Designing a minibinder against cyclic pyranopterin monophosphate synthase

Target, cyclic pyranopterin monophosphate synthase: MLSSSSRRCKEDVGEGKEKRRVQLTHVSDTGSAHMVSISEKPVTSRIATAACTVRFSNKTAVSLIRENQMKKGDVLGVARIAGIMAAKRTADLIPLCHPIAISHVTIDLGPGGKGDTIQIRATVACDGKTGVEMEAMTAASTAALTVYDMCKAVDKGMVIDGVRVVLKDGGKSGRWERD

Starting binder: MKDYEKMSVFELYKLAQKIVNSPGFKSPVDEKTVEQIKEMAIQLAKENDKPILRLILEEVEEMAKNRKKQ

Backbone model:
Amino acid sequence: MLSSSSRRCKEDVGEGKEKRRVQLTHVSDTGSAHMVSISEKPVTSRIATAACTVRFSNKTAVSLIRENQMKKGDVLGVARIAGIMAAKRTADLIPLCHPIAISHVTIDLGPGGKGDTIQIRATVACDGKTGVEMEAMTAASTAALTVYDMCKAVDKGMVIDGVRVVLKDGGKSGRWERD
Amino acid sequence: MKDYEKMSVFELYKLAQKIVNSPGFKSPVDEKTVEQIKEMAIQLAKENDKPILRLILEEVEEMAKNRKKQ
Repeated sequence: MLSSSSRRCKEDVGEGKEKRRVQLTHVSDTGSAHMVSISEKPVTSRIATAACTVRFSNKTAVSLIRENQMKKGDVLGVARIAGIMAAKRTADLIPLCHPIAISHVTIDLGPGGKGDTIQIRATVACDGKTGVEMEAMTAASTAALTVYDMCKAVDKGMVIDGVRVVLKDGGKSGRWERD
Repeated sequence: MKDYEKMSVFELYKLAQKIVNSPGFKSPVDEKTVEQIKEMAIQLAKENDKPILRLILEEVEEMAKNRKKQ
């Protein structure tokens, strides 16, 4: 069983300081590598938005979604729930991601363009020491998978594509947006 | 009118149970999905995850409202 304190202190040799450590200590007077501890990153408000698209092979499923007539129920509502939970569960899926106490998730999704897509945007926020772009991408992707699952009886040719980060802010490098 | 942000995790969990079990509740999703959402709420309460539990409750309530717009 891995210790829950395996928060690896990273080596930050580039800045010429003792930056490596796995944190398991509650003793603030110990900065030593032997009782491994300490991240040097500040706790800040962090936000990220990811996007993706579910492309349908025809307009039938999107029309049914608009009218809330899919047999499995409210596709967009279930997809939002799935995305919210996926953001929370990202560390269970992506082995090197740490669990994060997420403060907010917004999943925006709805018909796009020519009525043959569902456009998805997932925004995740936390107060923490690392960005939330993985949580945002996991949320958007899982919402898309949920749309696929609920619509597959009506459209066998759906493609999920375009999973990408479109906004990241709150880290030391500042705000980044995709053009 | 509910103010979810002022409720404790225990109150939010009990509210989720009350909404789903109320007389006349018409589920916006099938029964299997309702059970999965109940399991999510129970686990979130055990983990004391108030922000996520509130978001799940808000979504369930919104879906129920949208079903009534038939």

All structures and outcomes here are computed predictions, and no binding was measured.

What do the mutations P28→G and E59→T do to the starting binder?

Result: The pair is predicted to stabilize the complex and becomes the baseline. Glycine keeps proline's backbone hydrogen bond to target D74. In binder helix 4, threonine stays against target R80 and I81 but gives up glutamate's salt bridge to R80, while binder M63 gains contact with target V78 and I81. Better nonpolar packing may be responsible, though neither mutation is tested alone.

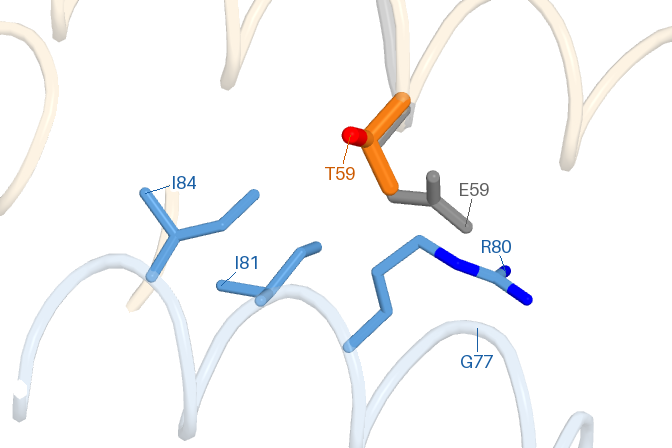
E59→T near target G77, R80, I81 and I84, with the old side chain gray, the new one orange and target residues blue. Dashes in these pictures mark polar contacts in a single prediction; only those that persist from model to model count as bonds in the text.

How does helix 4 respond to L55→Y, I56→L, T59→F and R67→A?

Result: This design is predicted to destabilize the complex greatly, and no reliable binding arrangement emerges. In the baseline, L55 lies against target I84, H104 and V105, I56 against I84 and M85, and T59 against R80 and I81. The new aromatic rings may crowd these sites, and alanine cannot keep R67's salt bridge to target D74.

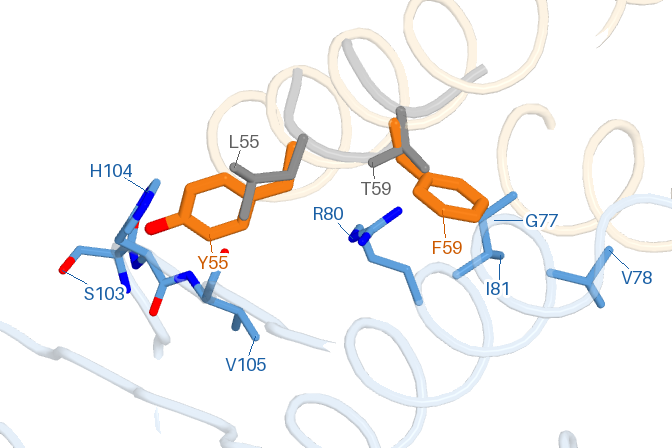
T59→F and L55→Y overlaid on the baseline pose, near target R80, I81, H104 and V105.

What comes of pairing D30→Q with V60→S?

Result: The prediction is a less stable complex. Binder loop residue 30 goes from grazing target K72 to resting against it, position 60 stays marginal to target I81, and binder R67 gains contact with target N68. These contacts do not explain the setback, although losing a negative charge near a lysine could contribute.

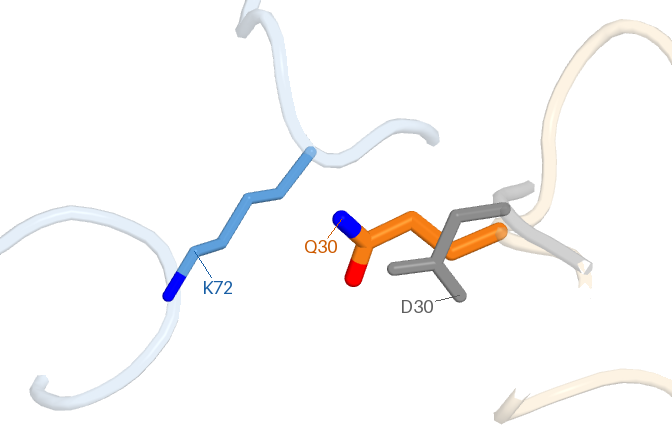
D30→Q beside target K72.

What happens with I52→W and L55→I in helix 4?

Result: A large destabilization is predicted, with the binder's placement left uncertain. Baseline I52 fits against target I84, K88 and I102, and L55 shares the contact with I84. Tryptophan may be too bulky here, and isoleucine, which branches close to the backbone, may not reproduce leucine's fit.

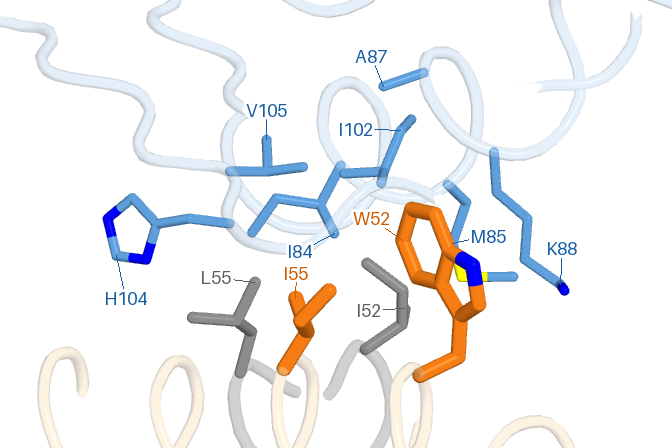
I52→W and L55→I near target I84, K88, I102, H104 and V105.

What is the effect of K14→E, T33→I and T59→E?

Result: Together they are predicted to stabilize the complex, giving a new baseline. In binder helix 3, I33 keeps threonine's contact with target V78 and also reaches M150, both good partners for a nonpolar side chain. E59 restores the salt bridge to target R80, while position 14 stays off the interface. Binder D30 gains packing and a backbone hydrogen bond with target K72, and binder D49 gains packing with target K88. The credit cannot be divided among the mutations.

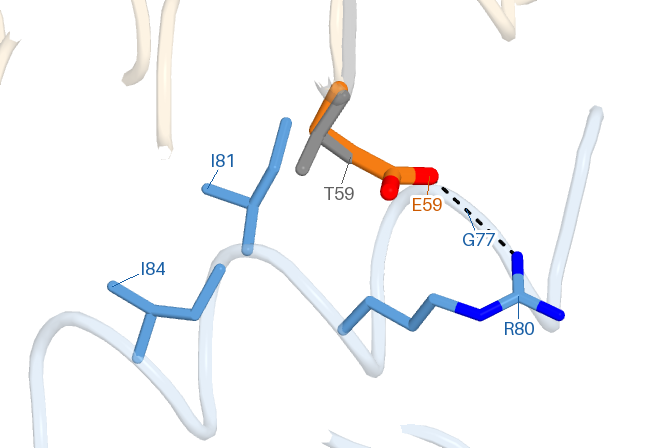
T59→E near target G77, R80, I81 and I84.

How does the binder fare with K2→P, G28→A, I56→V and E61→F?

Result: The combination is predicted to destabilize the complex. I56 sat against target I81, I84 and M85, whereas the shorter valine only brushes I84 and M85, and binder I52 loses its contact with target I84. A28 keeps the backbone bond to target D74, and positions 2 and 61 make no lasting target contact. Thinner packing may contribute, but it is not isolated from the other changes.

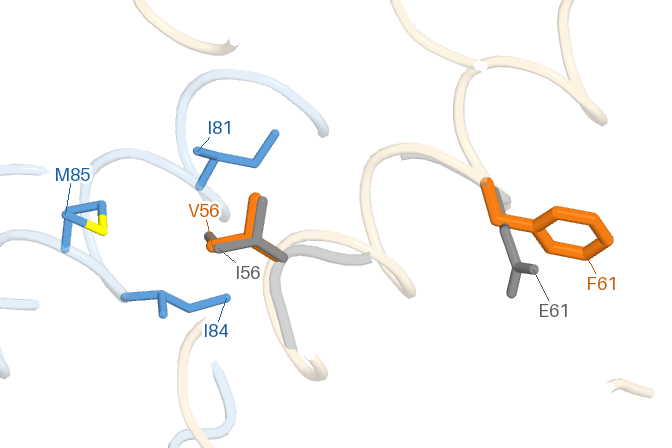
I56→V and E61→F, with target I81, I84 and M85.

What if I56→V comes with V29→L, E47→D and V60→I?

Result: Predicted stability is about unchanged, so the baseline stays. L29 settles against target G73, which valine only grazed. The shorter D47 keeps a salt bridge to target K88 but not R89, and position 60 remains marginal to target I81. V56 again recedes from the target, and binder G28, M40 and I52 lose contact with target D74, I81 and I84, respectively. The contacts do not explain why this is tolerated, but valine at 56 evidently need not cause a net loss.

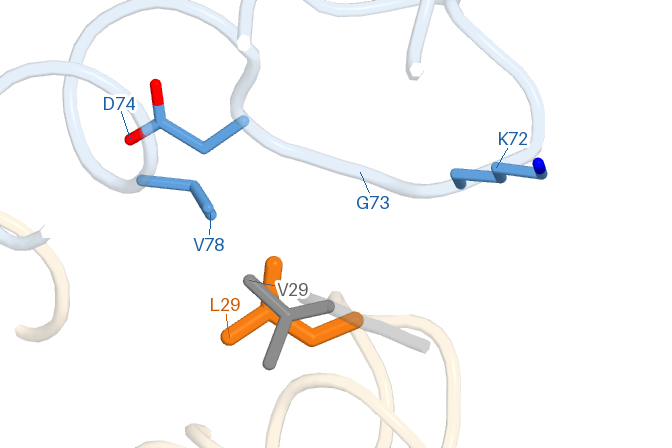
V29→L near target K72, G73, D74 and V78.

What do A16→G, I42→L, Q43→E and A64→L change?

Result: The complex is predicted to be about as stable as before, and the mutations are not kept. In binder helix 3, E43 forms a salt bridge with target R89, which glutamine hardly reached. The other positions stay off the interface. The bridge may add little because binder E47 already pairs with R89, or the other mutations may offset it.

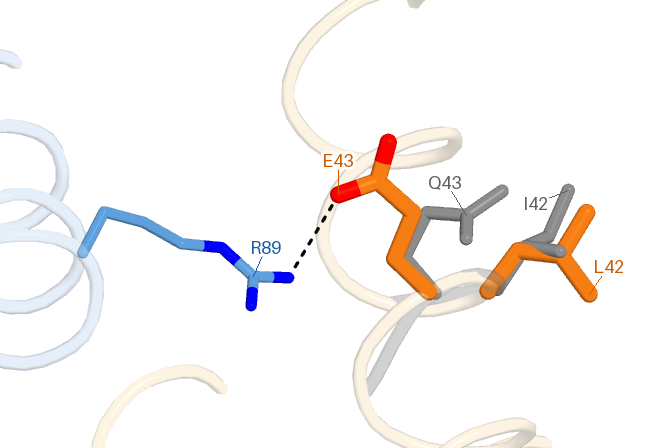
Q43→E and I42→L with target R89, the old binder overlaid on the new pose.

What follows from G28→Y, V29→I, D49→I and I56→V?

Result: These mutations are predicted to destabilize the complex severely, leaving no dependable model of the interface. Isoleucine cannot replace the salt bridge from binder loop residue D49 to target K88. Tyrosine adds a large ring where the binder backbone bonds to target D74, beside V29's light contact with target K72 through D74. Either could be costly, on top of the shorter side chain at 56.

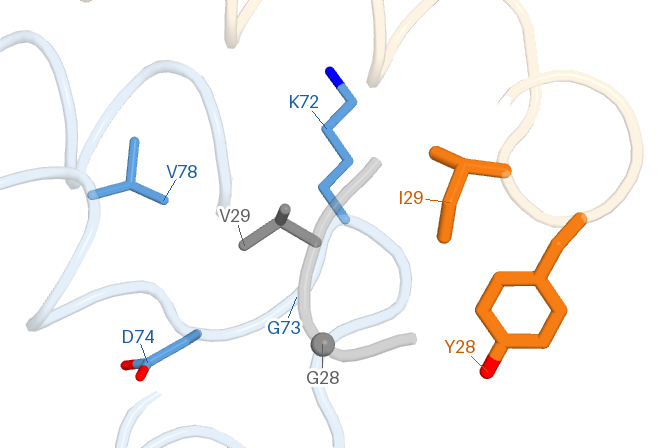
G28→Y and V29→I overlaid on the baseline pose, near target K72, G73, D74 and V78.

How does helix 3 take M40→I and L44→W?

Result: Predicted stability falls sharply, and the binder cannot be placed with confidence. Baseline M40 lies against target I81 and M85, and L44 against target M85 and K88. Both mutations preserve nonpolar character, so shape is the likelier issue, perhaps because tryptophan needs much more room than leucine.

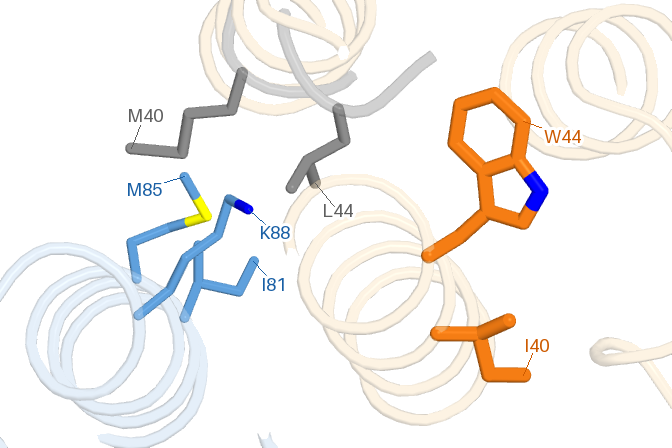
L44→W and M40→I overlaid on the baseline pose, near target I81, M85 and K88.

And if M40→I is combined with A41→F, P51→V and N66→R?

Result: This set is predicted to stabilize the complex and is carried forward as the baseline. I40 keeps contact with target M85 but not I81, and its tolerance here points to L44→W as the likelier problem in the previous design. V51 rests against target strand residue S103, which proline only skimmed. R66 turns a faint contact with target D74 into a salt bridge, although it also approaches the like-charged target R80. Binder E59 gains contact with target G77, and F41 stays off the interface. The added contacts at both ends of helix 4 plausibly help, but no mutation is isolated.

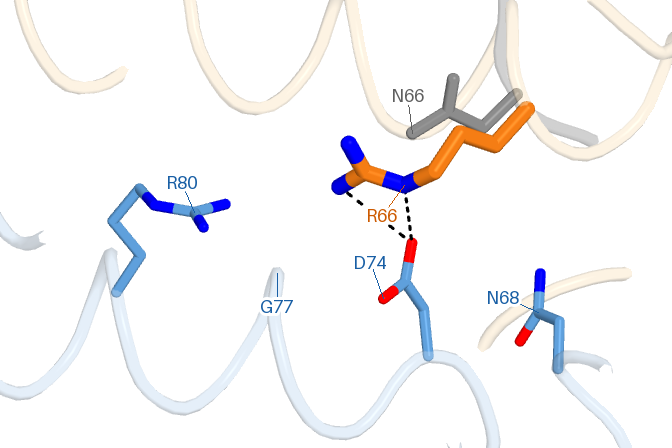
N66→R near target N68, D74, G77 and R80.

What is the outcome of S22→A, V60→S and K69→A?

Result: No appreciable change in stability is predicted, and the baseline stands. Binder loop positions 22 and 69 make no lasting target contact, and serine at 60, like valine, only brushes target I81. This suggests that D30→Q mattered more than V60→S in their earlier pairing, though the baseline has since changed.

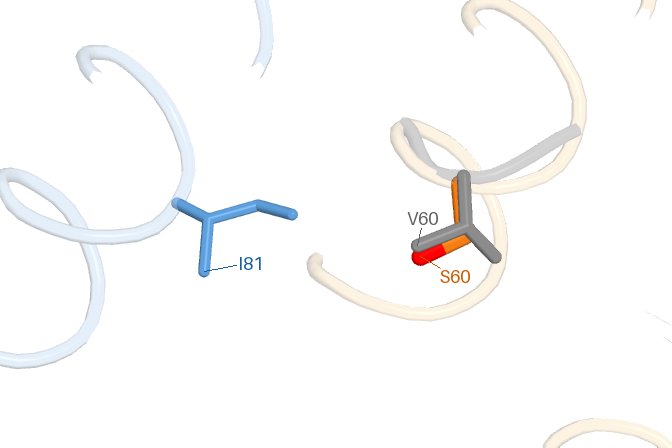
V60→S beside target I81.

What about E5→K, G28→A and V60→S?

Result: These too leave predicted stability roughly level and are not adopted. Position 5 is off the interface, and position 60 remains at the fringe of target I81. A28 retains the hydrogen bond to target D74, as suits a bond made by the backbone, so a small side chain appears acceptable here.

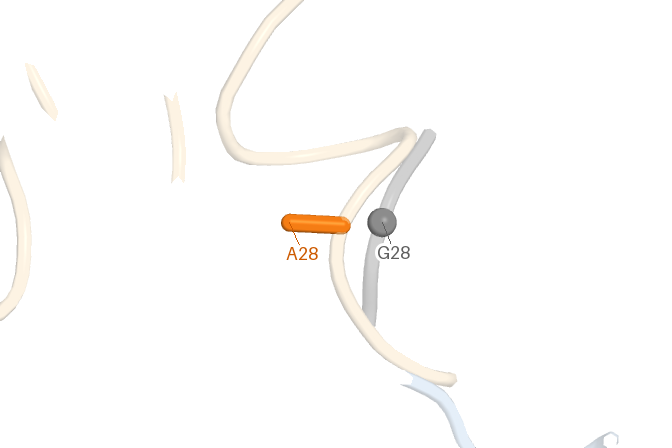
G28→A, with no target residue close enough to be drawn.

What do V29→D, D49→Q and M63→Y do together?

Result: They are predicted to destabilize the complex heavily, and no trustworthy pose is found. Aspartate puts a charge where V29 lightly met target K72, G73 and V78. Glutamine removes the charge that paired with target K88, and a rigid tyrosine replaces the flexible M63 against target D74 and G77. Any of these could contribute.

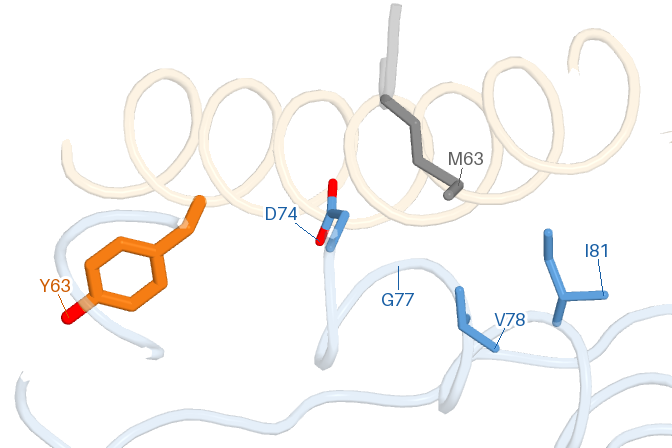
M63→Y overlaid on the baseline pose, near target D74, G77, V78 and I81.

How does V29→D fare alongside V34→A?

Result: Destabilization of the complex is predicted. D29 makes no lasting target contact, and position 34 has none before or after. The backbone bonds from binder G28 to target D74 and binder D30 to target K72 disappear, as does binder I33's contact with target M150. I33 now meets target D74, while D30 gains a salt bridge to K72 but sits near the like-charged D74. The binder loop appears to have shifted.

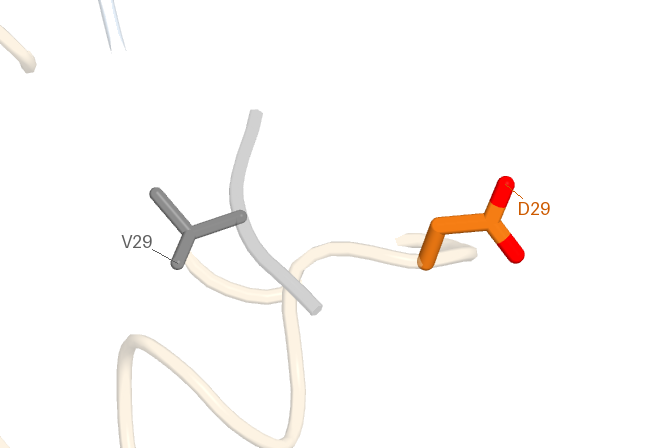
V29→D with the old binder overlaid on the new pose, and no target residue close enough to be drawn.

What is the effect of I19→V and K32→R?

Result: The pair is predicted to be essentially neutral for the complex and is not kept. Both mutations are conservative, and neither position, in binder helices 1 and 3, consistently touches the target before or after.

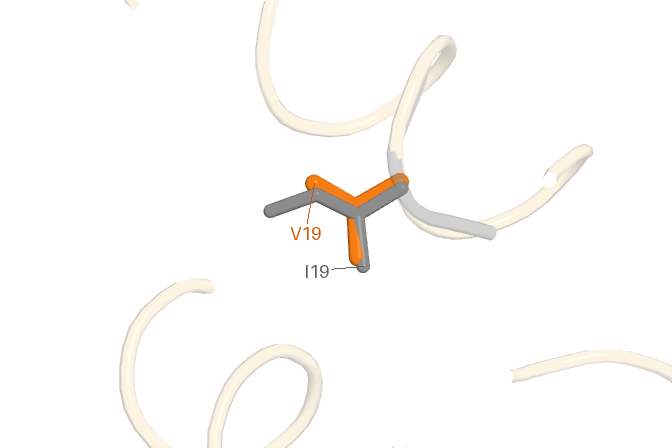
I19→V, with no target residue close enough to be drawn.

What happens when V29→D is paired with Q36→N?

Result: This design is predicted to destabilize the complex. D29 only grazes target K72, and position 36 stays off the interface. Binder R67 gains a salt bridge to target D74 but approaches the like-charged K72. As with V29→D and V34→A, the backbone bonds of binder G28 and D30 are lost, along with binder I33's contact with target M150. The repetition implicates aspartate at 29 and suggests that valine helps position the loop.

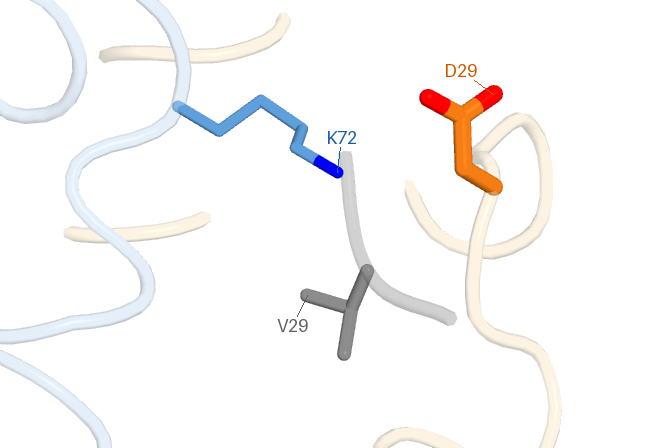
V29→D near target K72, with the old binder overlaid on the new pose.

What do L12→Q, V29→D and V60→S yield?

Result: A far less stable complex is predicted, without a credible binding arrangement. V29→D may again disturb the loop, while V60→S, at the edge of target I81, was tolerated in other designs on this baseline. L12 in binder helix 1 has no lasting target contact, so glutamine there might act by weakening the binder's own fold.

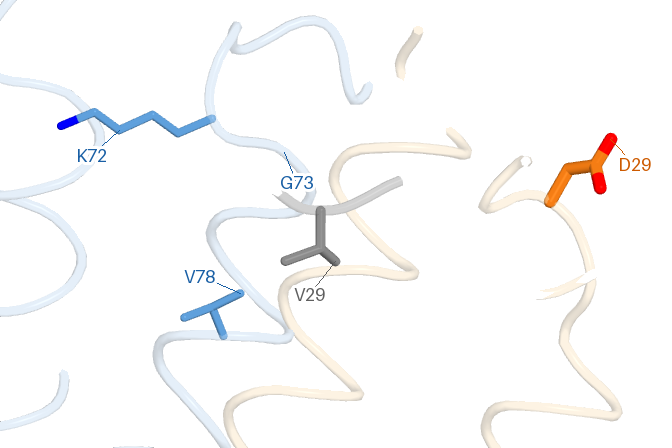
V29→D overlaid on the baseline pose, near target K72, G73 and V78.

The best design overall carries K14→E, P28→G, T33→I, M40→I, A41→F, P51→V and N66→R, with position 59 back at glutamate. It is predicted to form a much more stable complex than the starting binder, with a confidently modelled interface.

Final binder: MKDYEKMSVFELYELAQKIVNSPGFKSGVDEKIVEQIKEIFIQLAKENDKVILRLILEEVEEMAKRRKKQ

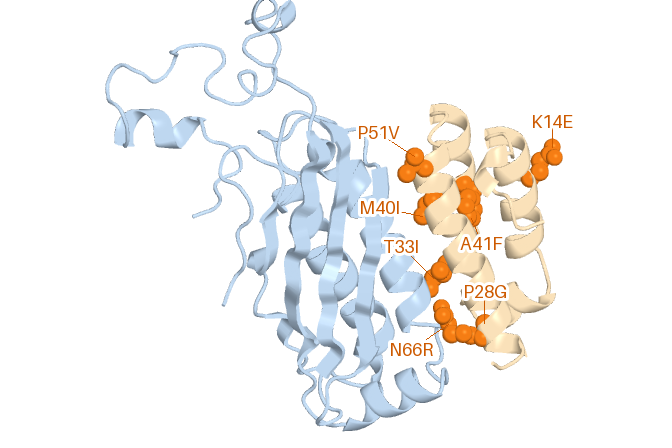
The whole final complex, with the target pale blue, the binder pale orange and side chains that differ from the start as orange spheres.

What does this target want from a binder?

The predictions favor medium-sized nonpolar side chains along the target's helical patch of V78, I81, I84 and M85. Binder I33, I37, I40, L44, I52, L55 and I56 cover it, with I33 extending to target M150, and V51, I52 and L55 reaching target I102 through V105. Binder M63 rests against target D74 and G77.

Around that patch, the favored design pairs opposite charges: binder E47 with target K88 and R89, binder D49 with target K88, binder E59 with target R80, and binder R66 with target D74. Salt bridges are not all decisive, since one design improved while losing the bridge at 59 and another gained nothing while adding one at 43. At the binder loop, the predictions favor a small residue at 28, a nonpolar one at 29 and aspartate at 30, with backbone hydrogen bonds to target D74 and K72.

They argue against aspartate at binder position 29, removing the charge at 49, and aromatic rings at 28, 44, 52, 55, 59 or 63. Each of these came with other mutations, so the case is strongest for aspartate at 29, which accompanied a predicted loss of stability every time it appeared.